The binder covers a largely helical surface on succinoglycan biosynthesis protein ExoI from Xaviernesmea oryzae. Small alanines lie there among leucine and methionine side chains, forming a nonpolar patch interspersed with glutamines and bordered by strands and loops. The binder is a helical miniprotein of 73 residues. All structures and binding outcomes here are computed, not measured in an experiment.

Target sequence: MHRSVARLLLLSTTLLTEGGQSFSIAHAAAANFDIPQSGLTILTGDSWRIGEQVFRLYGVQSCLRGTAYTDRAGKQQDCGAVSAAVLAAILRDTKPRCSPVAQISRPSSTPLTIIVVCAAHVGSETLDLGSIIITQGFGFAAMNGHGRPVYAPYLAQEMLAQQARAGLWAFPDVPQPNLDAAQ

Starting binder sequence: MPKIDNPFDLMIEIRKLARDYGVSFDDFLMTKKFWKLFKKFMKKNGSDKDMMELYDDVEDSLDDEDFDLDLAQ

Backbone model:
Amino acid sequence: MHRSVARLLLLSTTLLTEGGQSFSIAHAAAANFDIPQSGLTILTGDSWRIGEQVFRLYGVQSCLRGTAYTDRAGKQQDCGAVSAAVLAAILRDTKPRCSPVAQISRPSSTPLTIIVVCAAHVGSETLDLGSIIITQGFGFAAMNGHGRPVYAPYLAQEMLAQQARAGLWAFPDVPQPNLDAAQ
Amino acid sequence: MPKIDNPFDLMIEIRKLARDYGVSFDDFLMTKKFWKLFKKFMKKNGSDKDMMELYDDVEDSLDDEDFDLDLAQ
Repeated sequence: MHRSVARLLLLSTTLLTEGGQSFSIAHAAAANFDIPQSGLTILTGDSWRIGEQVFRLYGVQSCLRGTAYTDRAGKQQDCGAVSAAVLAAILRDTKPRCSPVAQISRPSSTPLTIIVVCAAHVGSETLDLGSIIITQGFGFAAMNGHGRPVYAPYLAQEMLAQQARAGLWAFPDVPQPNLDAAQ
Repeated sequence: MPKIDNPFDLMIEIRKLARDYGVSFDDFLMTKKFWKLFKKFMKKNGSDKDMMELYDDVEDSLDDEDFDLDLAQ
């Protein structure tokens, strides 16, 4: 495995350098874990909470909350809510196992946000969870401040989903959460 | 194949190709080789100039130190 993948996912290695008391050991030692089927709260189409611990998928951006698209019946749908419901269904059906790859440490007393990459179980295959979400058309490649993808493979997968009009791409007014364009 | 009818099928074919090279799917998609093929495919499928420039920028940003495709043998 290339070090560049680990370095692109980045800041998790900084956790290993200077362990704070409760912070460094508990979070750095969590190599791989199964997403539980209970005690799970879906926050967005790319994030969830287990107890007090927040997790986010690396390189994936879901629809922003409060954005809408028009369904085939002409009804406005909350894109963020739809995306969260889809994430919930995928987690339930594929029971992913996740690897922490970065952490977002903010005010010293608050819980971390753990950035993860997850392997989903689909039949006899192990597929990347972010890839499933994006290729089914319910997630987007997260973009950096220079208009480039945080994780390039997801951009390619997003464009394939767009070409196929998969998921949310079936709706002409799908709200794209591209930070470069929307913000 | 000018149009993508099923992205799942296309993803399966790309995974098979990466397997033939002996590399992970994600590592394969981080190569300039993949992005050259991807750009050709997207151009054929009507991708506009702005998107083609984005793909160029992505390809240019990728490390020439691809995962070792010689290990694919």

Each mutation is made in the binder, on the working design: the best version so far, initially the starting sequence.

## Design 1: M42F+D66Q

Does M42F+D66Q enhance binding to the target?

Prediction: No, it greatly reduces binding. The binder's M42, in helix 3, rests against target M159 and Q163, while D66 in helix 5 makes no lasting contact. The variant cannot be placed reliably on the target. A rigid ring may fit poorly where flexible methionine sat, but neither mutation is tested alone.

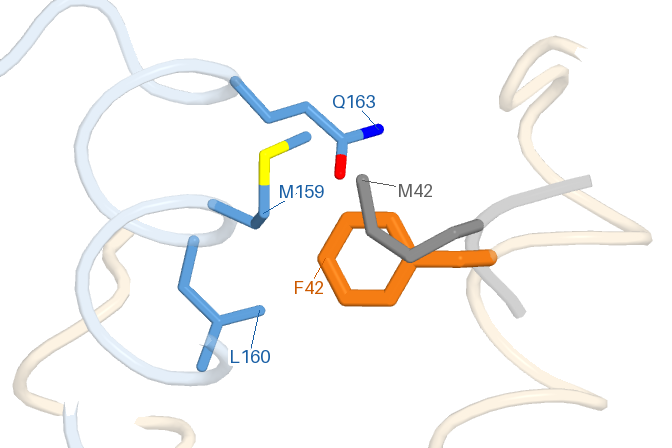
M42F is shown with the old side chain in gray, the new one in orange, and target M159, L160 and Q163 in blue. Only one of the repeated predictions is pictured each time, with dashes for its possible hydrogen bonds; the text goes by what most predictions agree on, which may be fewer bonds.

## Design 2: F38L

How does F38L alter the interaction with the target?

Prediction: The interaction is greatly diminished. Leucine at this helix 3 position meets target A156, M159 and L160, as phenylalanine did. Nearby, binder F34 loses target A156, although new contacts appear, including a hydrogen bond from binder D26 to target Y151. The smaller side chain may change how the helix settles, but the contacts do not explain so large a drop.

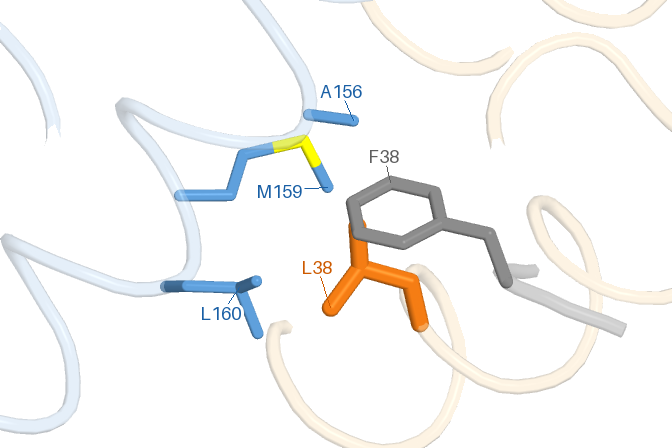
F38L is shown beside target A156, M159 and L160.

## Design 3: F34L+N45Q

If F34L+N45Q were made, would binding suffer?

Prediction: Yes, it would suffer badly. Binder F34 in helix 3 lies against target A156, and the binder's loop residue N45 grazes target Q163. No dependable bound arrangement emerges for the variant. Losing the ring over alanine could matter, though the longer loop side chain may contribute.

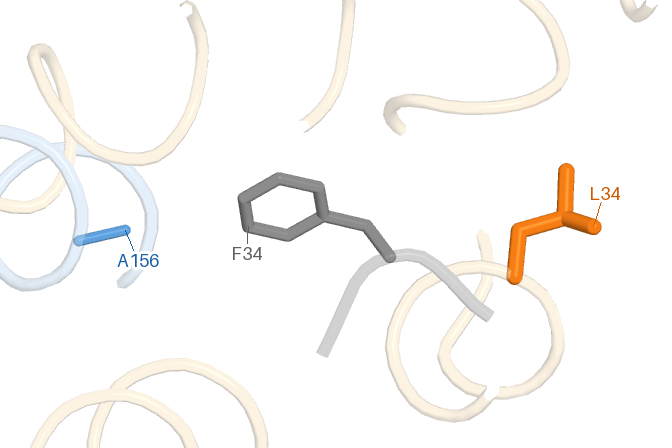
F34L is shown near target A156.

## Design 4: M42L+N45T

Does M42L+N45T strengthen the binder's hold?

Prediction: No, binding gets much weaker. Binder M42 contacts target M159 and Q163, with binder N45 just reaching the same glutamine. Both replacements branch closer to the backbone, which might hinder the fit. The variant's placement is too uncertain to reveal new contacts, and the effects cannot be separated.

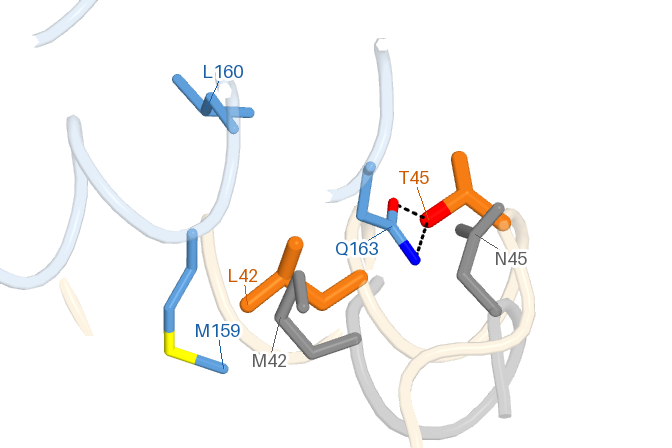
M42L+N45T is shown with target M159, L160 and Q163.

## Design 5: R15K

Does the R15K variant enhance binding?

Prediction: Yes, it enhances binding. Arginine in helix 1 only brushes target L127, whereas lysine forms a salt bridge with target E125 and a hydrogen bond to the backbone of target T126. The charge is unchanged, so the shorter side chain probably positions it better against this strand. Elsewhere, binder I12 meets target L127, binder D26 hydrogen-bonds to target Y151, and binder D27 pairs with target R3. R15K joins the working design.

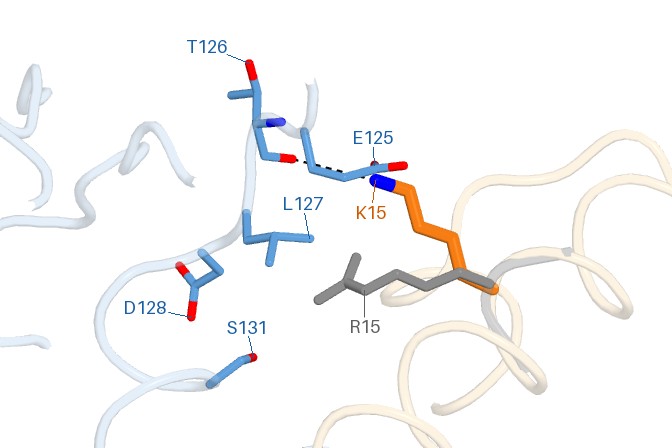
R15K is shown alongside target E125, T126, L127, D128 and S131.

## Design 6: I14L

What does I14L do to the interaction?

Prediction: The interaction is diminished. Isoleucine in helix 1 makes glancing contact with target L160, while leucine finds no steady partner. The salt bridge between binder D27 and target R3 also disappears. The different branching may disturb the binder's own packing, though the contacts leave the cause unclear.

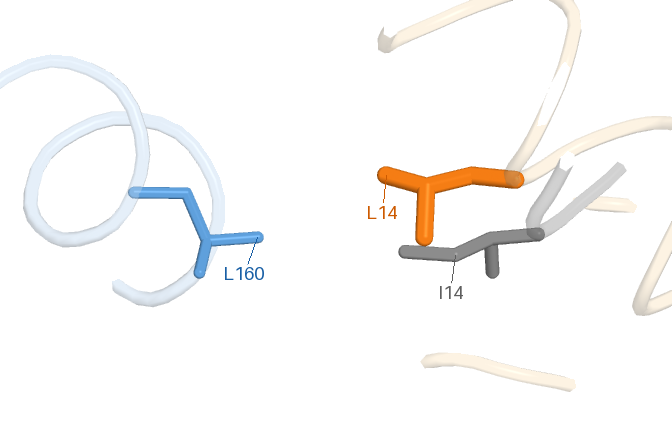
I14L is shown near target L160.

## Design 7: L29W+F41T

Would binding suffer with L29W+F41T?

Prediction: Yes, it would suffer. In helix 2, tryptophan keeps leucine's contacts with target P153 and Q157 and also reaches A156 and L160. In helix 3, threonine gives up phenylalanine's contact with target L160. Binder F25 also loses target Q157, and binder D26 loses target Y151. Crowding by tryptophan, removal of the phenylalanine ring, or both could be responsible.

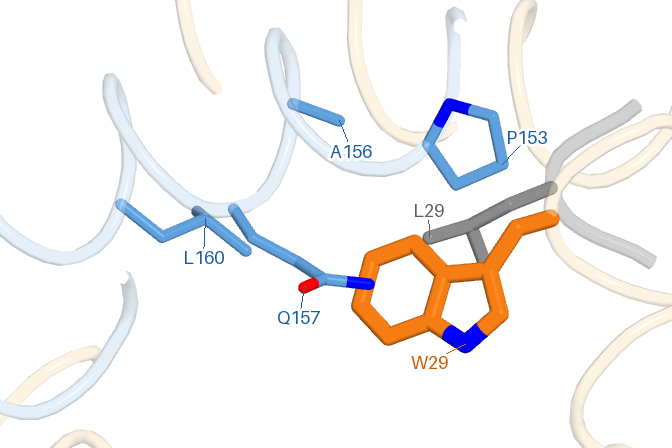
L29W is shown with target P153, A156, Q157 and L160.

## Design 8: D68S

Does D68S strengthen how the binder holds the target?

Prediction: No, binding gets weaker. Neither aspartate nor serine at this helix 5 position contacts the target consistently, yet binder P7 loses target A166 and binder D27 loses its salt bridge to target R3. Removing a negative charge may act indirectly; no local contact explains the result.

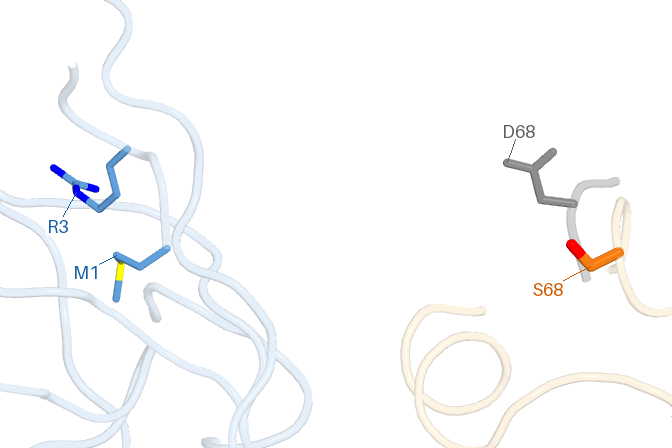
D68S is shown with target M1 and R3.

## Design 9: F34W+D68E

Is binding enhanced by F34W+D68E?

Prediction: No, it is sharply reduced. Binder F34 sits against target A156, while binder D68 has no stable target partner. The variant yields no trustworthy complex. Tryptophan may be too bulky for the space, although the charge-preserving mutation in helix 5 cannot be ruled out.

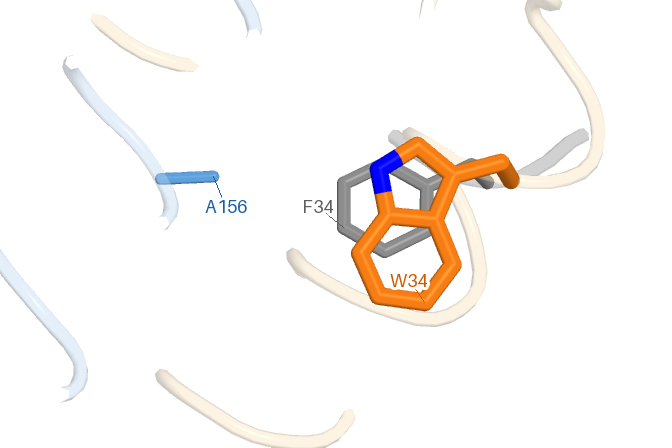
F34W is shown beside target A156.

## Design 10: W35D

How does W35D change the interaction?

Prediction: The interaction is severely diminished. Tryptophan in helix 3 covers target A152, L155 and A156, and with aspartate the binder has no reliable placement. The likely cost is twofold: a broad nonpolar surface is removed, and a charge faces residues that cannot compensate it for losing water.

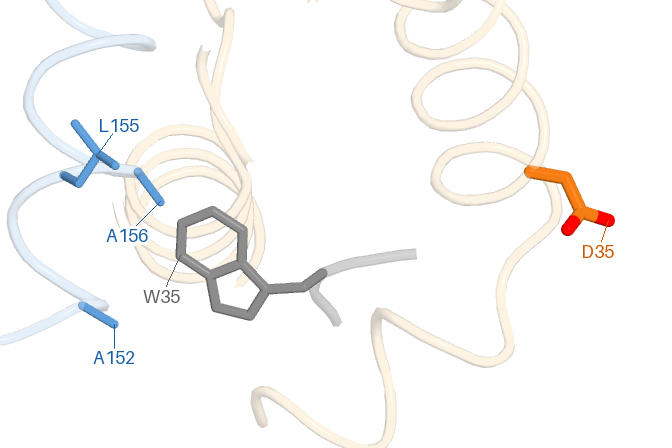
W35D is shown with target A152, L155 and A156.

## Design 11: P7D

If P7D were introduced, would binding suffer?

Prediction: Yes, and by a large margin. Proline in helix 1 nestles among target T135, A161, A164 and A166; aspartate retains only A164. Binder F8 and I12 also lose target L127, and binder D26 loses its hydrogen bond to target Y151. This alanine-rich niche appears to be a poor home for a carboxylate.

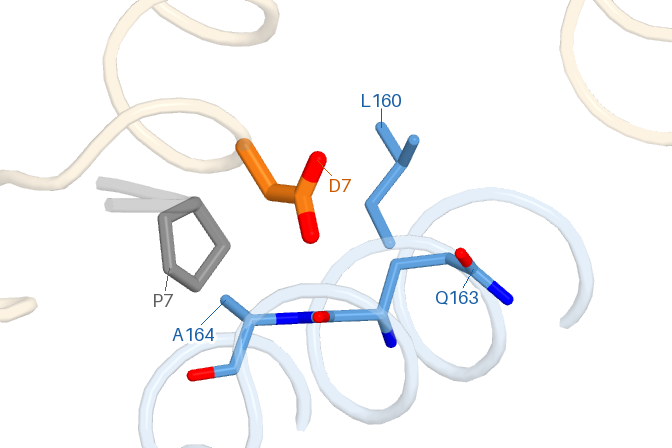
P7D is shown near target L160, Q163 and A164.

## Design 12: D26V

Does D26V tighten the binder's grip?

Prediction: No, binding becomes far weaker. Aspartate in helix 2 both touches and hydrogen-bonds to target Y151. Valine still touches it, but its side chain cannot form the bond. This suggests that a polar partner suits the tyrosine better than nonpolar contact alone.

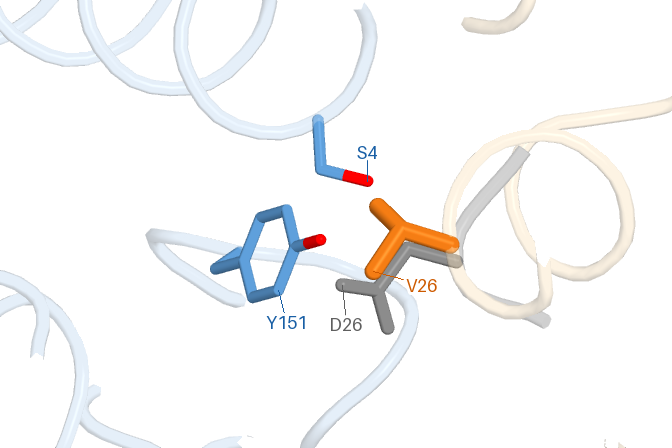
D26V is shown with target S4 and Y151.

## Design 13: F8T+L54S

Does the F8T+L54S variant enhance binding?

Prediction: No, it reduces binding greatly. In helix 1, phenylalanine's contacts with target V122, L127 and I132 give way to a threonine hydrogen bond with target T135. In helix 4, leucine lay against target M143 and L155, whereas serine only skims M159. The binder also shifts on the target. The new polar contacts apparently cannot repay the lost nonpolar packing, though each mutation's share is unknown.

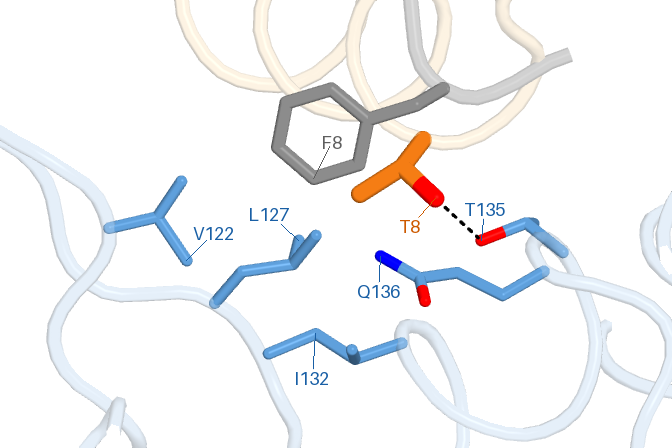
F8T is shown among target V122, L127, I132, T135 and Q136.

## Design 14: D57E

How does D57E affect the interaction?

Prediction: It leaves the interaction essentially unaltered. Either acidic side chain in helix 4 makes only marginal contact with target R148, so the extra length brings no salt bridge. Binder D27 loses its pairing with target R3, suggesting that this link matters little by itself. The working design keeps D57.

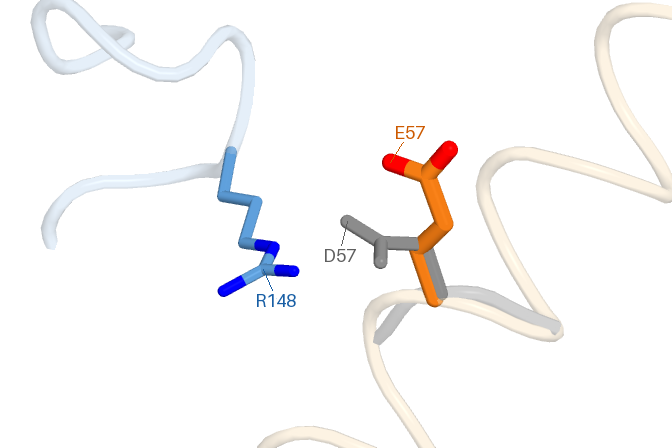
D57E is shown near target R148.

## Design 15: N45G

Would N45G make binding suffer?

Prediction: No, binding would improve. In the working design this loop asparagine leans on target Q163, which glycine scarcely reaches. The binder shifts: its P7 trades target T135 for L160, and its F8 gains target T135 and Q136. Binder K15 loses its bonds to target E125 and T126. Glycine's small size and backbone freedom may let the helices settle more favorably. N45G is carried forward with R15K.

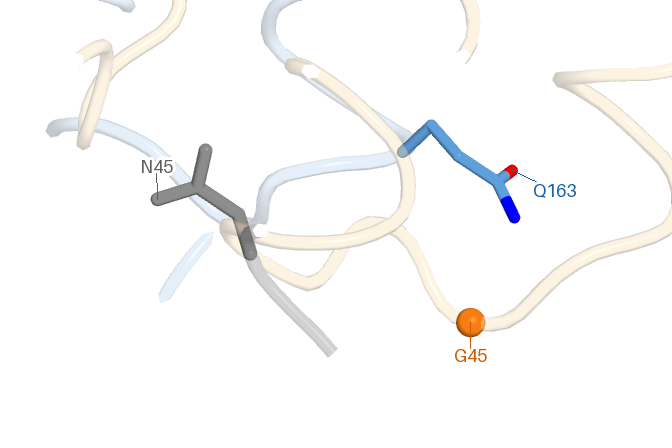
N45G is shown beside target Q163.

## Design 16: P7A+F38L

Does P7A+F38L strengthen the hold on the target?

Prediction: Yes, it strengthens binding. Alanine in helix 1 keeps proline's contacts with target L160 and A161 but releases A164 and A166. Leucine in helix 3 retains target A156, M159 and L160. Binder L29 gains target P153 and A156, and binder W35 gains target L155, while binder F8 loses target V122.

The smaller nonpolar side chains may allow their neighbors to approach more closely. F38L alone is strongly unfavorable in the starting design, so its effect may depend on P7A or the earlier retained mutations. Neither new mutation can take sole credit, and both are kept.

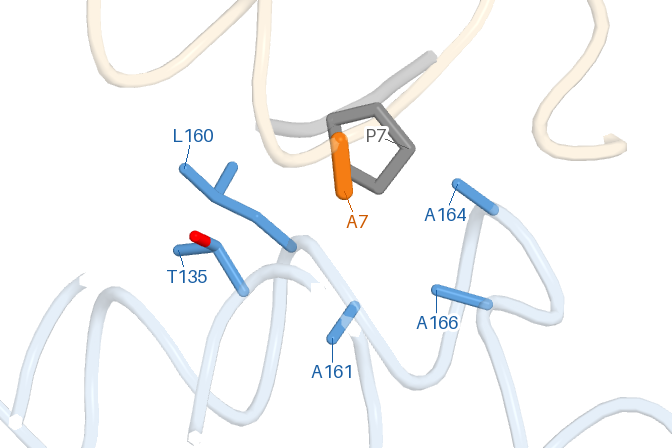
P7A is shown with target T135, L160, A161, A164 and A166.

## What the target wants from a binder

The best design overall carries P7A+R15K+F38L+N45G and is predicted to bind far better than the start, with a confidently modelled interface.

Final binder sequence: MPKIDNAFDLMIEIKKLARDYGVSFDDFLMTKKFWKLLKKFMKKGGSDKDMMELYDDVEDSLDDEDFDLDLAQ

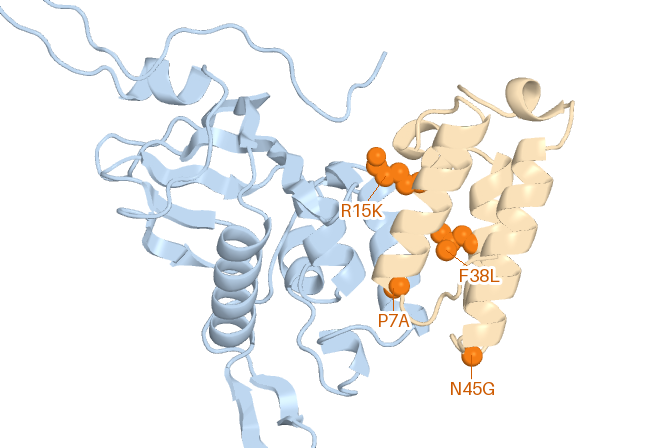
The final complex is shown with the target in pale blue, the binder in pale orange, and the side chains changed by P7A+R15K+F38L+N45G as orange spheres.

The predictions favor nonpolar coverage of the target helix around P153, L155, A156, M159 and L160. Binder L10, L29, W35, L38, F41 and M42 supply much of it, with a broad aromatic at position 35 and flexible methionine at 42. Whether position 38 should be leucine or phenylalanine appears to depend on the surrounding sequence. In helix 1, the favored combination is a small nonpolar residue at 7 and phenylalanine at 8, the latter covering target L127 and I132.

Around this center, the predictions favor aspartate at binder position 26 to hydrogen-bond with target Y151, glycine in the loop at 45, and lysine at 15. In the final complex that lysine again bonds to the backbone of target T126, while binder R19 supplies the salt bridge to target E125.

The predictions argue against aspartate at binder positions 7 and 35 and against removing the hydrogen bond at 26. More tentatively, since these mutations come in pairs, they disfavor resizing F34, replacing M42, enlarging L29, or putting small polar residues at 8, 41 and 54. Even binder I14 and D68, which have little direct contact with the target, should not be assumed free to change.